The target is the chemotaxis protein CheW from Sphingomonas.

Target sequence: MTALHLIVRIAGQQVALPAGPVDSVIRIDTISPVPCVPSHIAGLVALRSRVLTIVDCLDSLGLGRSLRTGVQCAVAVTIDGHRYGLLVDAVLDVVTIAEAPRPVDLALSPGWARAACGLVEHDGAALLLLDPAALVAGPAAA

Starting binder sequence: PSEEIRRRAREYADIIMRLVHSREGIMAALEGLIRLTFDLSDEEIEELLDAMEEYVEERQRRQ

Structure prediction before any mutation:
Amino acid sequence: MTALHLIVRIAGQQVALPAGPVDSVIRIDTISPVPCVPSHIAGLVALRSRVLTIVDCLDSLGLGRSLRTGVQCAVAVTIDGHRYGLLVDAVLDVVTIAEAPRPVDLALSPGWARAACGLVEHDGAALLLLDPAALVAGPAAA
Amino acid sequence: PSEEIRRRAREYADIIMRLVHSREGIMAALEGLIRLTFDLSDEEIEELLDAMEEYVEERQRRQ
Repeated sequence: MTALHLIVRIAGQQVALPAGPVDSVIRIDTISPVPCVPSHIAGLVALRSRVLTIVDCLDSLGLGRSLRTGVQCAVAVTIDGHRYGLLVDAVLDVVTIAEAPRPVDLALSPGWARAACGLVEHDGAALLLLDPAALVAGPAAA
Repeated sequence: PSEEIRRRAREYADIIMRLVHSREGIMAALEGLIRLTFDLSDEEIEELLDAMEEYVEERQRRQ
């Protein structure tokens, strides 16, 4: 009966992700590049005996590429049977938000508008609720 | 799918095979990349994945 959410920071903004697709939070230091993929696909990481496709959320939102130096924080998700790592600035909290998301009534840049699927309230502030599948798909899907 | 797409998919498979060895893991990652990268019909994707599974099996046998 709880609706769990991760509160993360992306591009300096606190946003919410639904916890349902989330497998774990991980730290990544080496990403294997893959040529000629969409720009928001940073590459691949082997974790145990599995491969995660790493998504640069900053790039997916149309905000330029992340720096990708040093150890990176990622949210591991499974979407339609495929494993991804969403690069985020930080994971801040895991919370229950029982109210249904409200429609987005803000003017947003195209990347944010594509990825946002609602607004949720946390600690007296409205946060964009982002759709992990939209972050994975990136701007090419229009 | 075109021969260019088939060549690219083999390149992706080669990269993935350097990271993991299980055929199931290789094919899952490969399918994800193919769907994100190429604008293909479901039929074209199925055909490509069948060809890629044969490629991966052959490469693992030779290694």

All structures here are models, and the effects on binding are estimated from them without any experimental test.

## Design 1: position 44

Q: Characterise the predicted binding outcome of E44V.

A: Essentially unchanged binding. Binder position 44 lies in helix 3, where neither glutamate nor valine keeps up any contact with the target, which probably explains the indifference. The starting design remains the current lead.

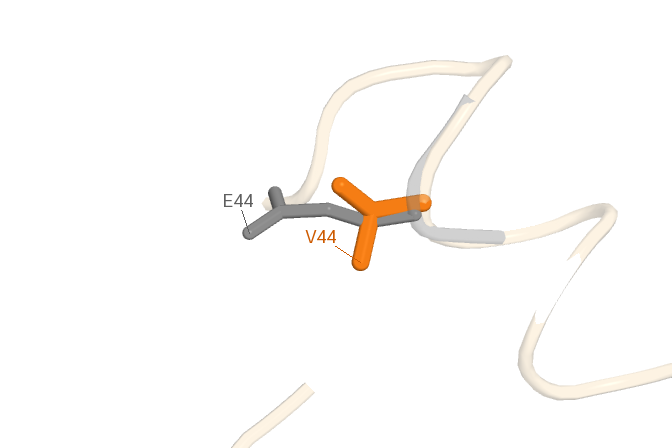
E44V, with no target residue near enough to draw; close-ups show the old side chain in gray, the new one in orange and target residues in blue. The close-ups each come from a single predicted structure, whose polar contacts are dashed; the description keeps to bonds found in a majority of the models.

## Design 2: position 32

Q: For predicted binding, is the G32L variant an upgrade or a downgrade?

A: A large downgrade. G32, in binder helix 2, only grazes target H82, while leucine presses against target T53, H82 and Y84. Binder Y12 picks up target P35 but loses V37 and its hydrogen bond to the C36 backbone, and binder A28 loses its backbone hydrogen bond to H82. The added bulk seems to push the binder out of position.

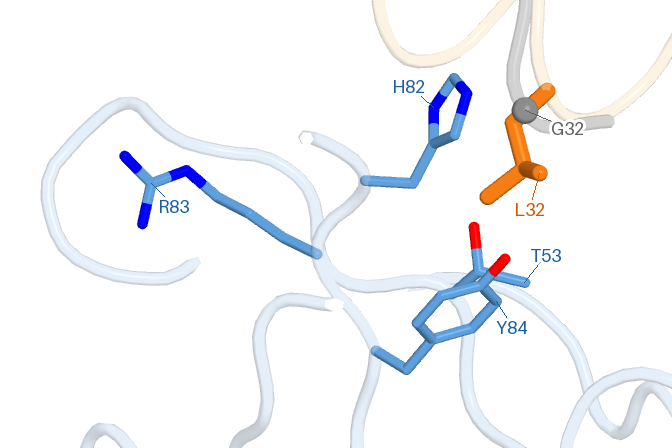
G32L beside target T53, H82, R83 and Y84.

## Design 3: position 31

Q: Does the E31M variant represent an improvement in modelled binding?

A: No, a severe regression. Both side chains rest against target H82 from helix 2, and binder I16 even gains contact with target L44. The contacts do not explain the loss, though a carboxylate may suit the histidine's surroundings better than a nonpolar chain does.

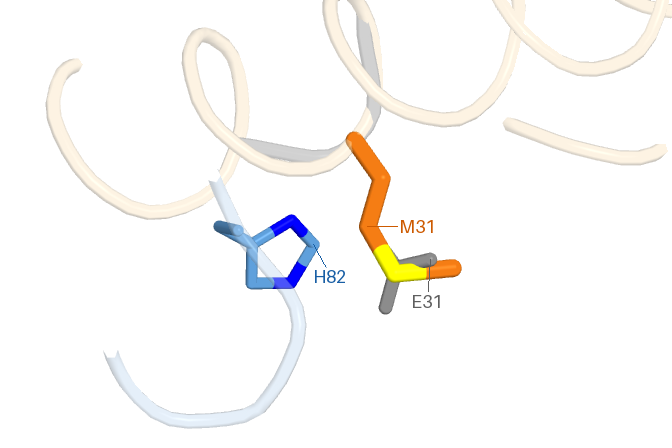
E31M beside target H82.

## Design 4: position 11

Q: Is the E11R variant predicted to be a stronger binder?

A: No, a much weaker one. In helix 1, glutamate skims target P35, whereas arginine lies against it. Binder R8 trades packing on target C36 for a hydrogen bond to its backbone, and binder L36 reaches target Y84. None of this is obviously harmful, so the charge reversal, one helical turn from R8, may be responsible.

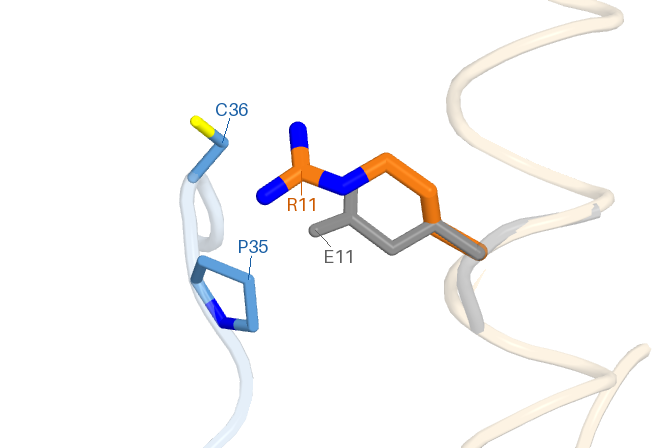
E11R near target P35 and C36.

## Design 5: position 25

Q: How does G25E affect predicted binding?

A: It improves binding. The glycine in helix 2 has no lasting contact with the target. Glutamate lies along target R50 and forms a salt bridge with target R83, so the gain plausibly comes from bringing a negative charge to a pair of arginines. G25E is carried forward as the current lead.

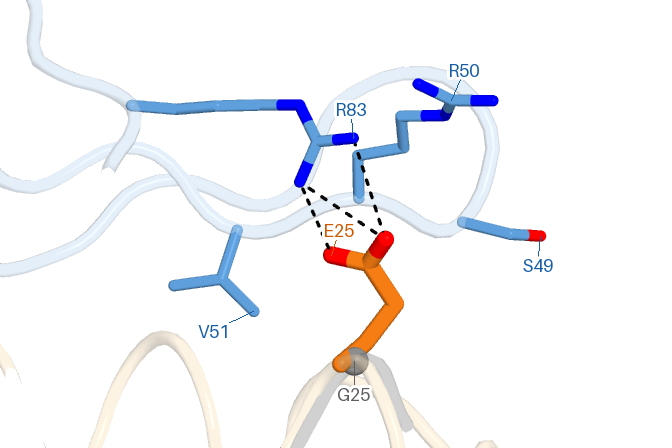
G25E with target S49, R50, V51 and R83.

## Design 6: position 25

Q: Against the current lead, is E25D a predicted upgrade or downgrade?

A: A downgrade. Aspartate keeps the charge but is one methylene shorter. It forms a salt bridge with target R50, giving up both the packing on that residue and the bridge to target R83. Binder I16 gains target L44, yet reach appears to matter more, and glutamate stays.

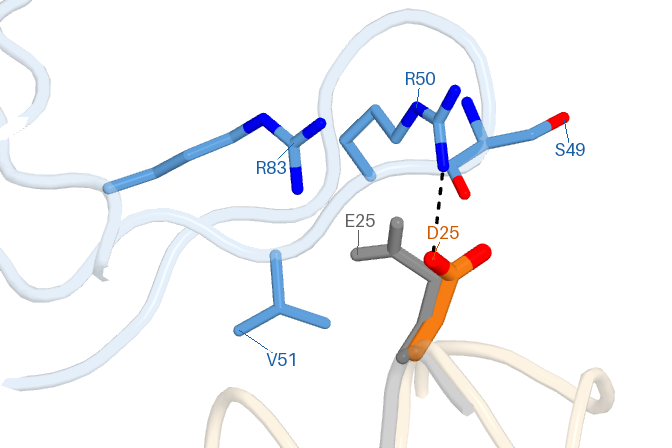
E25D with target S49, R50, V51 and R83.

## Design 7: position 19

Q: Does the L19V variant improve computed binding?

A: No, it is a major regression. L19, in helix 1, nestles against target S32 and L44, while the shorter valine meets A46 instead. Binder L33 also loses target L44, and binder Y12 loses a hydrogen bond that it makes to the target P35 backbone in the current lead. Being hydrophobic is apparently not enough here.

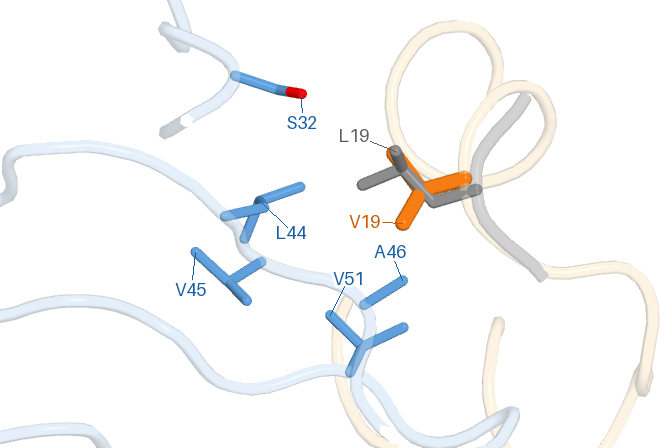
L19V among target S32, L44, V45, A46 and V51.

## Design 8: position 19

Q: Is the L19T variant expected to bind more strongly?

A: No, far more weakly. Threonine is shaped like valine and likewise exchanges target S32 and L44 for A46, with the same losses at binder Y12 and L33. That a polar and a nonpolar side chain fare alike suggests a problem of length and shape.

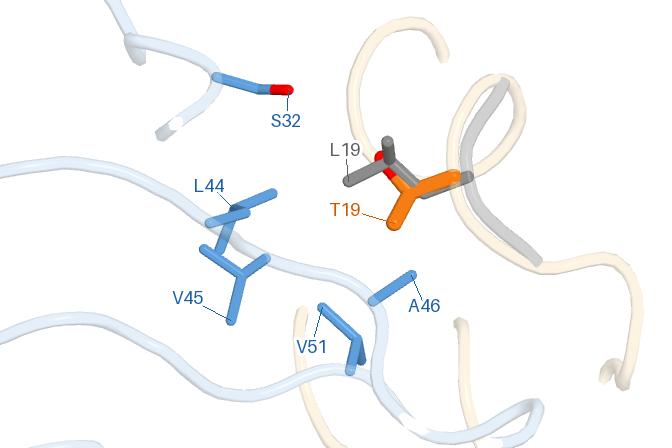
L19T among target S32, L44, V45, A46 and V51.

## Design 9: position 11

Q: Characterise the modelled binding outcome of E11T.

A: Binding is about the same. In the current lead E11 rests on target P35, which threonine only brushes. Binder R8 again switches to hydrogen bonding with the target C36 backbone, and binder Y12 loses its bond to the P35 backbone. The negative charge looks dispensable, but the substitution is not kept.

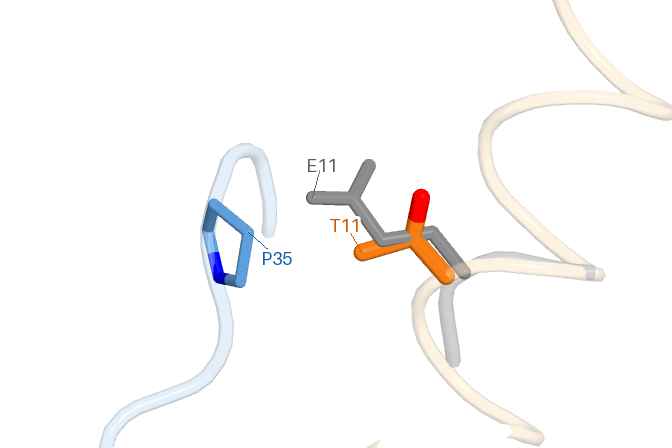
E11T beside target P35.

## Design 10: position 32

Q: Is the G32S variant an upgrade or a downgrade in predicted binding?

A: Neither; a sideways move. Where glycine hardly meets target H82, serine sits against it and hydrogen bonds to target Y84. There seems to be room for a small side chain, though not for leucine. The new bond may merely repay the cost of taking a hydroxyl out of water, and glycine stays.

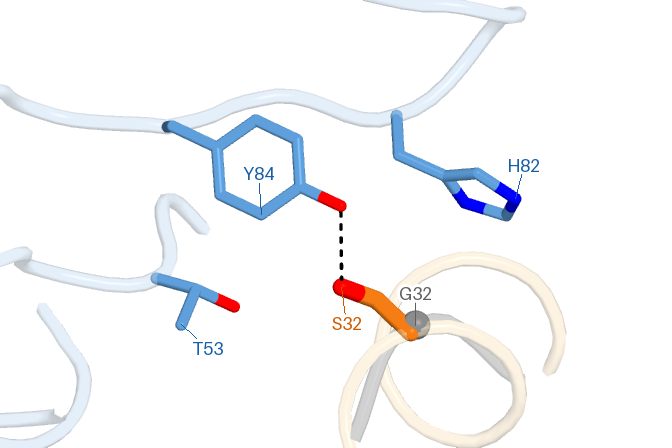
G32S near target T53, H82 and Y84.

## Design 11: position 8

Q: Does R8Q represent an improvement in predicted binding?

A: No; binding is neither better nor worse. Arginine in helix 1 leans on target C36, while glutamine scarcely reaches it, and binder Y12 loses its hydrogen bond to the target P35 backbone. These contacts seem to contribute little. The current lead stands.

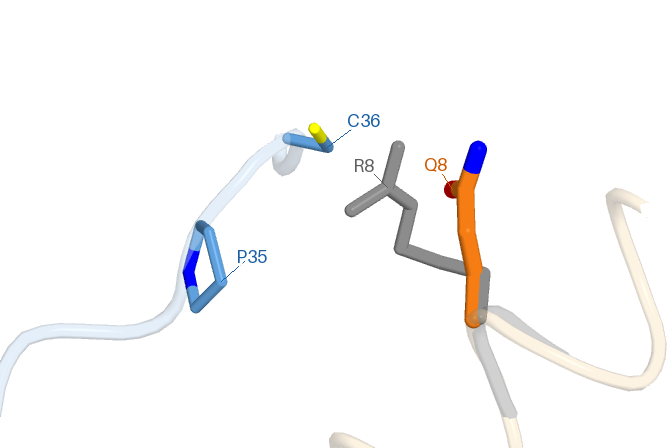
R8Q near target P35 and C36.

## Design 12: position 36

Q: Is the L36R variant a stronger binder in the models?

A: No, a weaker one. From helix 2, leucine covers target I41 and V136. Arginine keeps V136 and hydrogen bonds to target Y84, but abandons I41. Binder I16 and T37 gain target L44 and V37 respectively, while binder I15 and L33 lose P35 and L44. A charged group probably suits this greasy patch poorly.

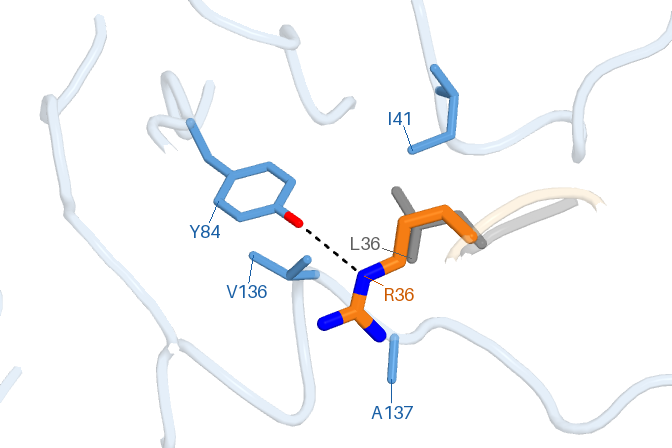
L36R among target I41, Y84, V136 and A137.

## Design 13: position 19

Q: What is the predicted binding outcome of L19N?

A: Greatly impaired binding. Asparagine branches at the same atom as leucine but is smaller and polar, and it too meets target A46 in place of S32 and L44. This time no other contacts are lost, which points to leucine's own fit as what all three replacements lack.

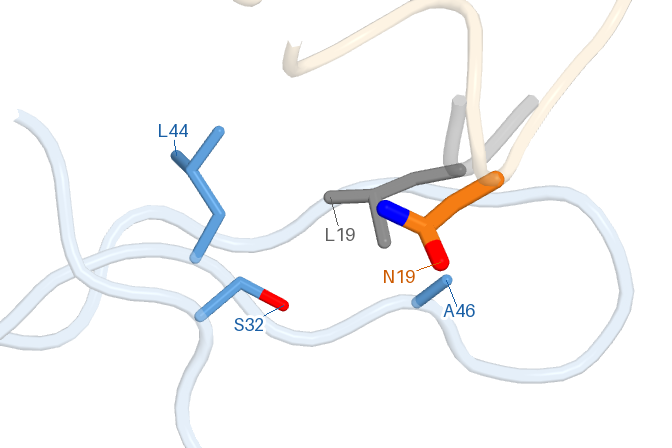
L19N among target S32, L44 and A46.

## Design 14: position 29

Q: For modelled binding, is A29F an upgrade or a downgrade?

A: A steep downgrade. A29, in helix 2, sets its methyl group against target V51. With phenylalanine the binder has no reliable modelled placement, so its new contacts cannot be described. The ring is probably too large for so close an approach.

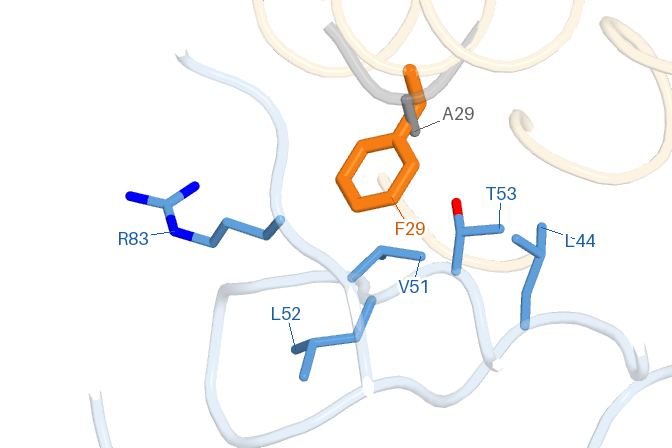
A29F with target L44, V51, L52, T53 and R83.

## Design 15: position 28

Q: Does the A28L variant improve predicted binding?

A: Yes, an improvement. A28, in helix 2, hydrogen bonds to target H82 through its backbone. Leucine preserves that bond and adds side-chain packing on the histidine. Binder I16 also gains target L44, but it does so in several poorer designs too, making the H82 packing the likelier cause. A28L joins G25E in the current lead.

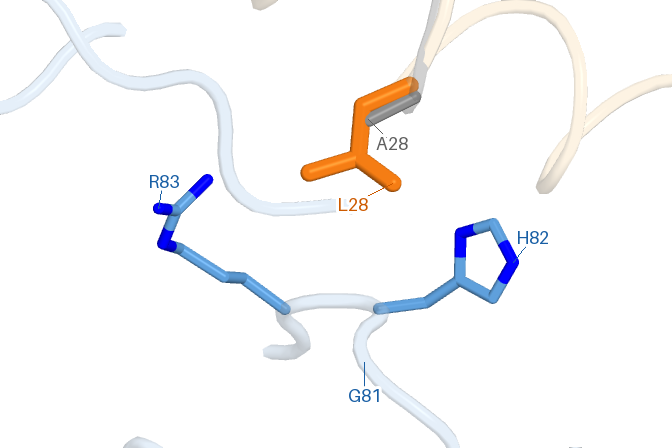
A28L beside target G81, H82 and R83.

## Design 16: position 11

Q: Is the E11L variant predicted to be a stronger binder?

A: No, it binds about as well and is not kept. Leucine settles on target P35, which glutamate only grazes in the current lead, and binder R8 swaps packing on target C36 for a hydrogen bond to its backbone. E11R shares both changes, so its positive charge remains the more plausible explanation for its penalty.

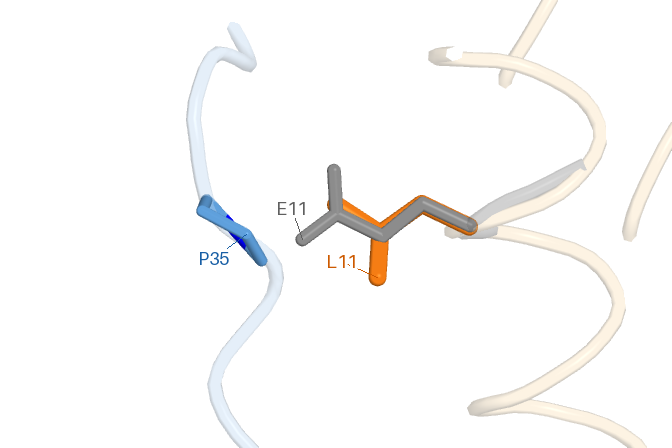
E11L beside target P35.

## What the target wants

The best design overall is G25E+A28L, with a confidently modelled interface and far better predicted binding than the start.

Final binder sequence: PSEEIRRRAREYADIIMRLVHSREEIMLALEGLIRLTFDLSDEEIEELLDAMEEYVEERQRRQ

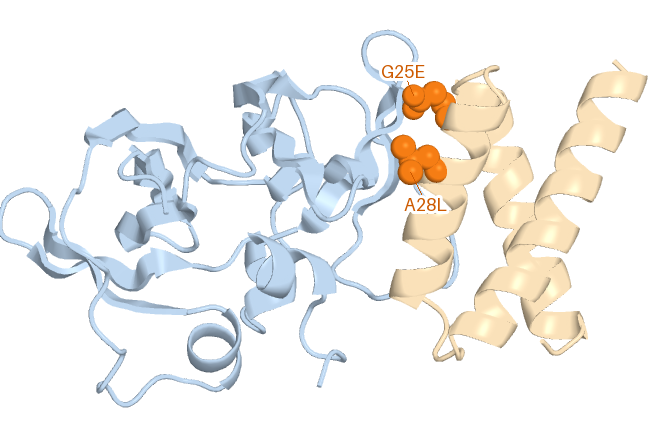
The final complex, with the target in pale blue, the binder in pale orange and the G25E+A28L side chains as orange spheres.

The predictions favor a hydrophobic centre, with leucine at binder position 19 against target S32 and L44, and at position 36 against I41 and V136. Binder Y12, I15, I16, V20, L33 and T37 extend the interface, mainly over target V34 to P38, L44 and S49 to V51, although no design substitutes them.

Along binder helix 2, the models prefer glutamate at 25, long enough to reach target R83, and leucine at 28 and glutamate at 31 against target H82. Small residues suit 29 and 32: alanine at the first, glycine or serine at the second. Binder positions 8, 11 and 44 tolerate some change, with no predicted gain.

The predictions argue against shorter or polar side chains at binder position 19, aspartate at 25, bulk at 29 or 32, methionine at 31, and arginine at 11 or 36.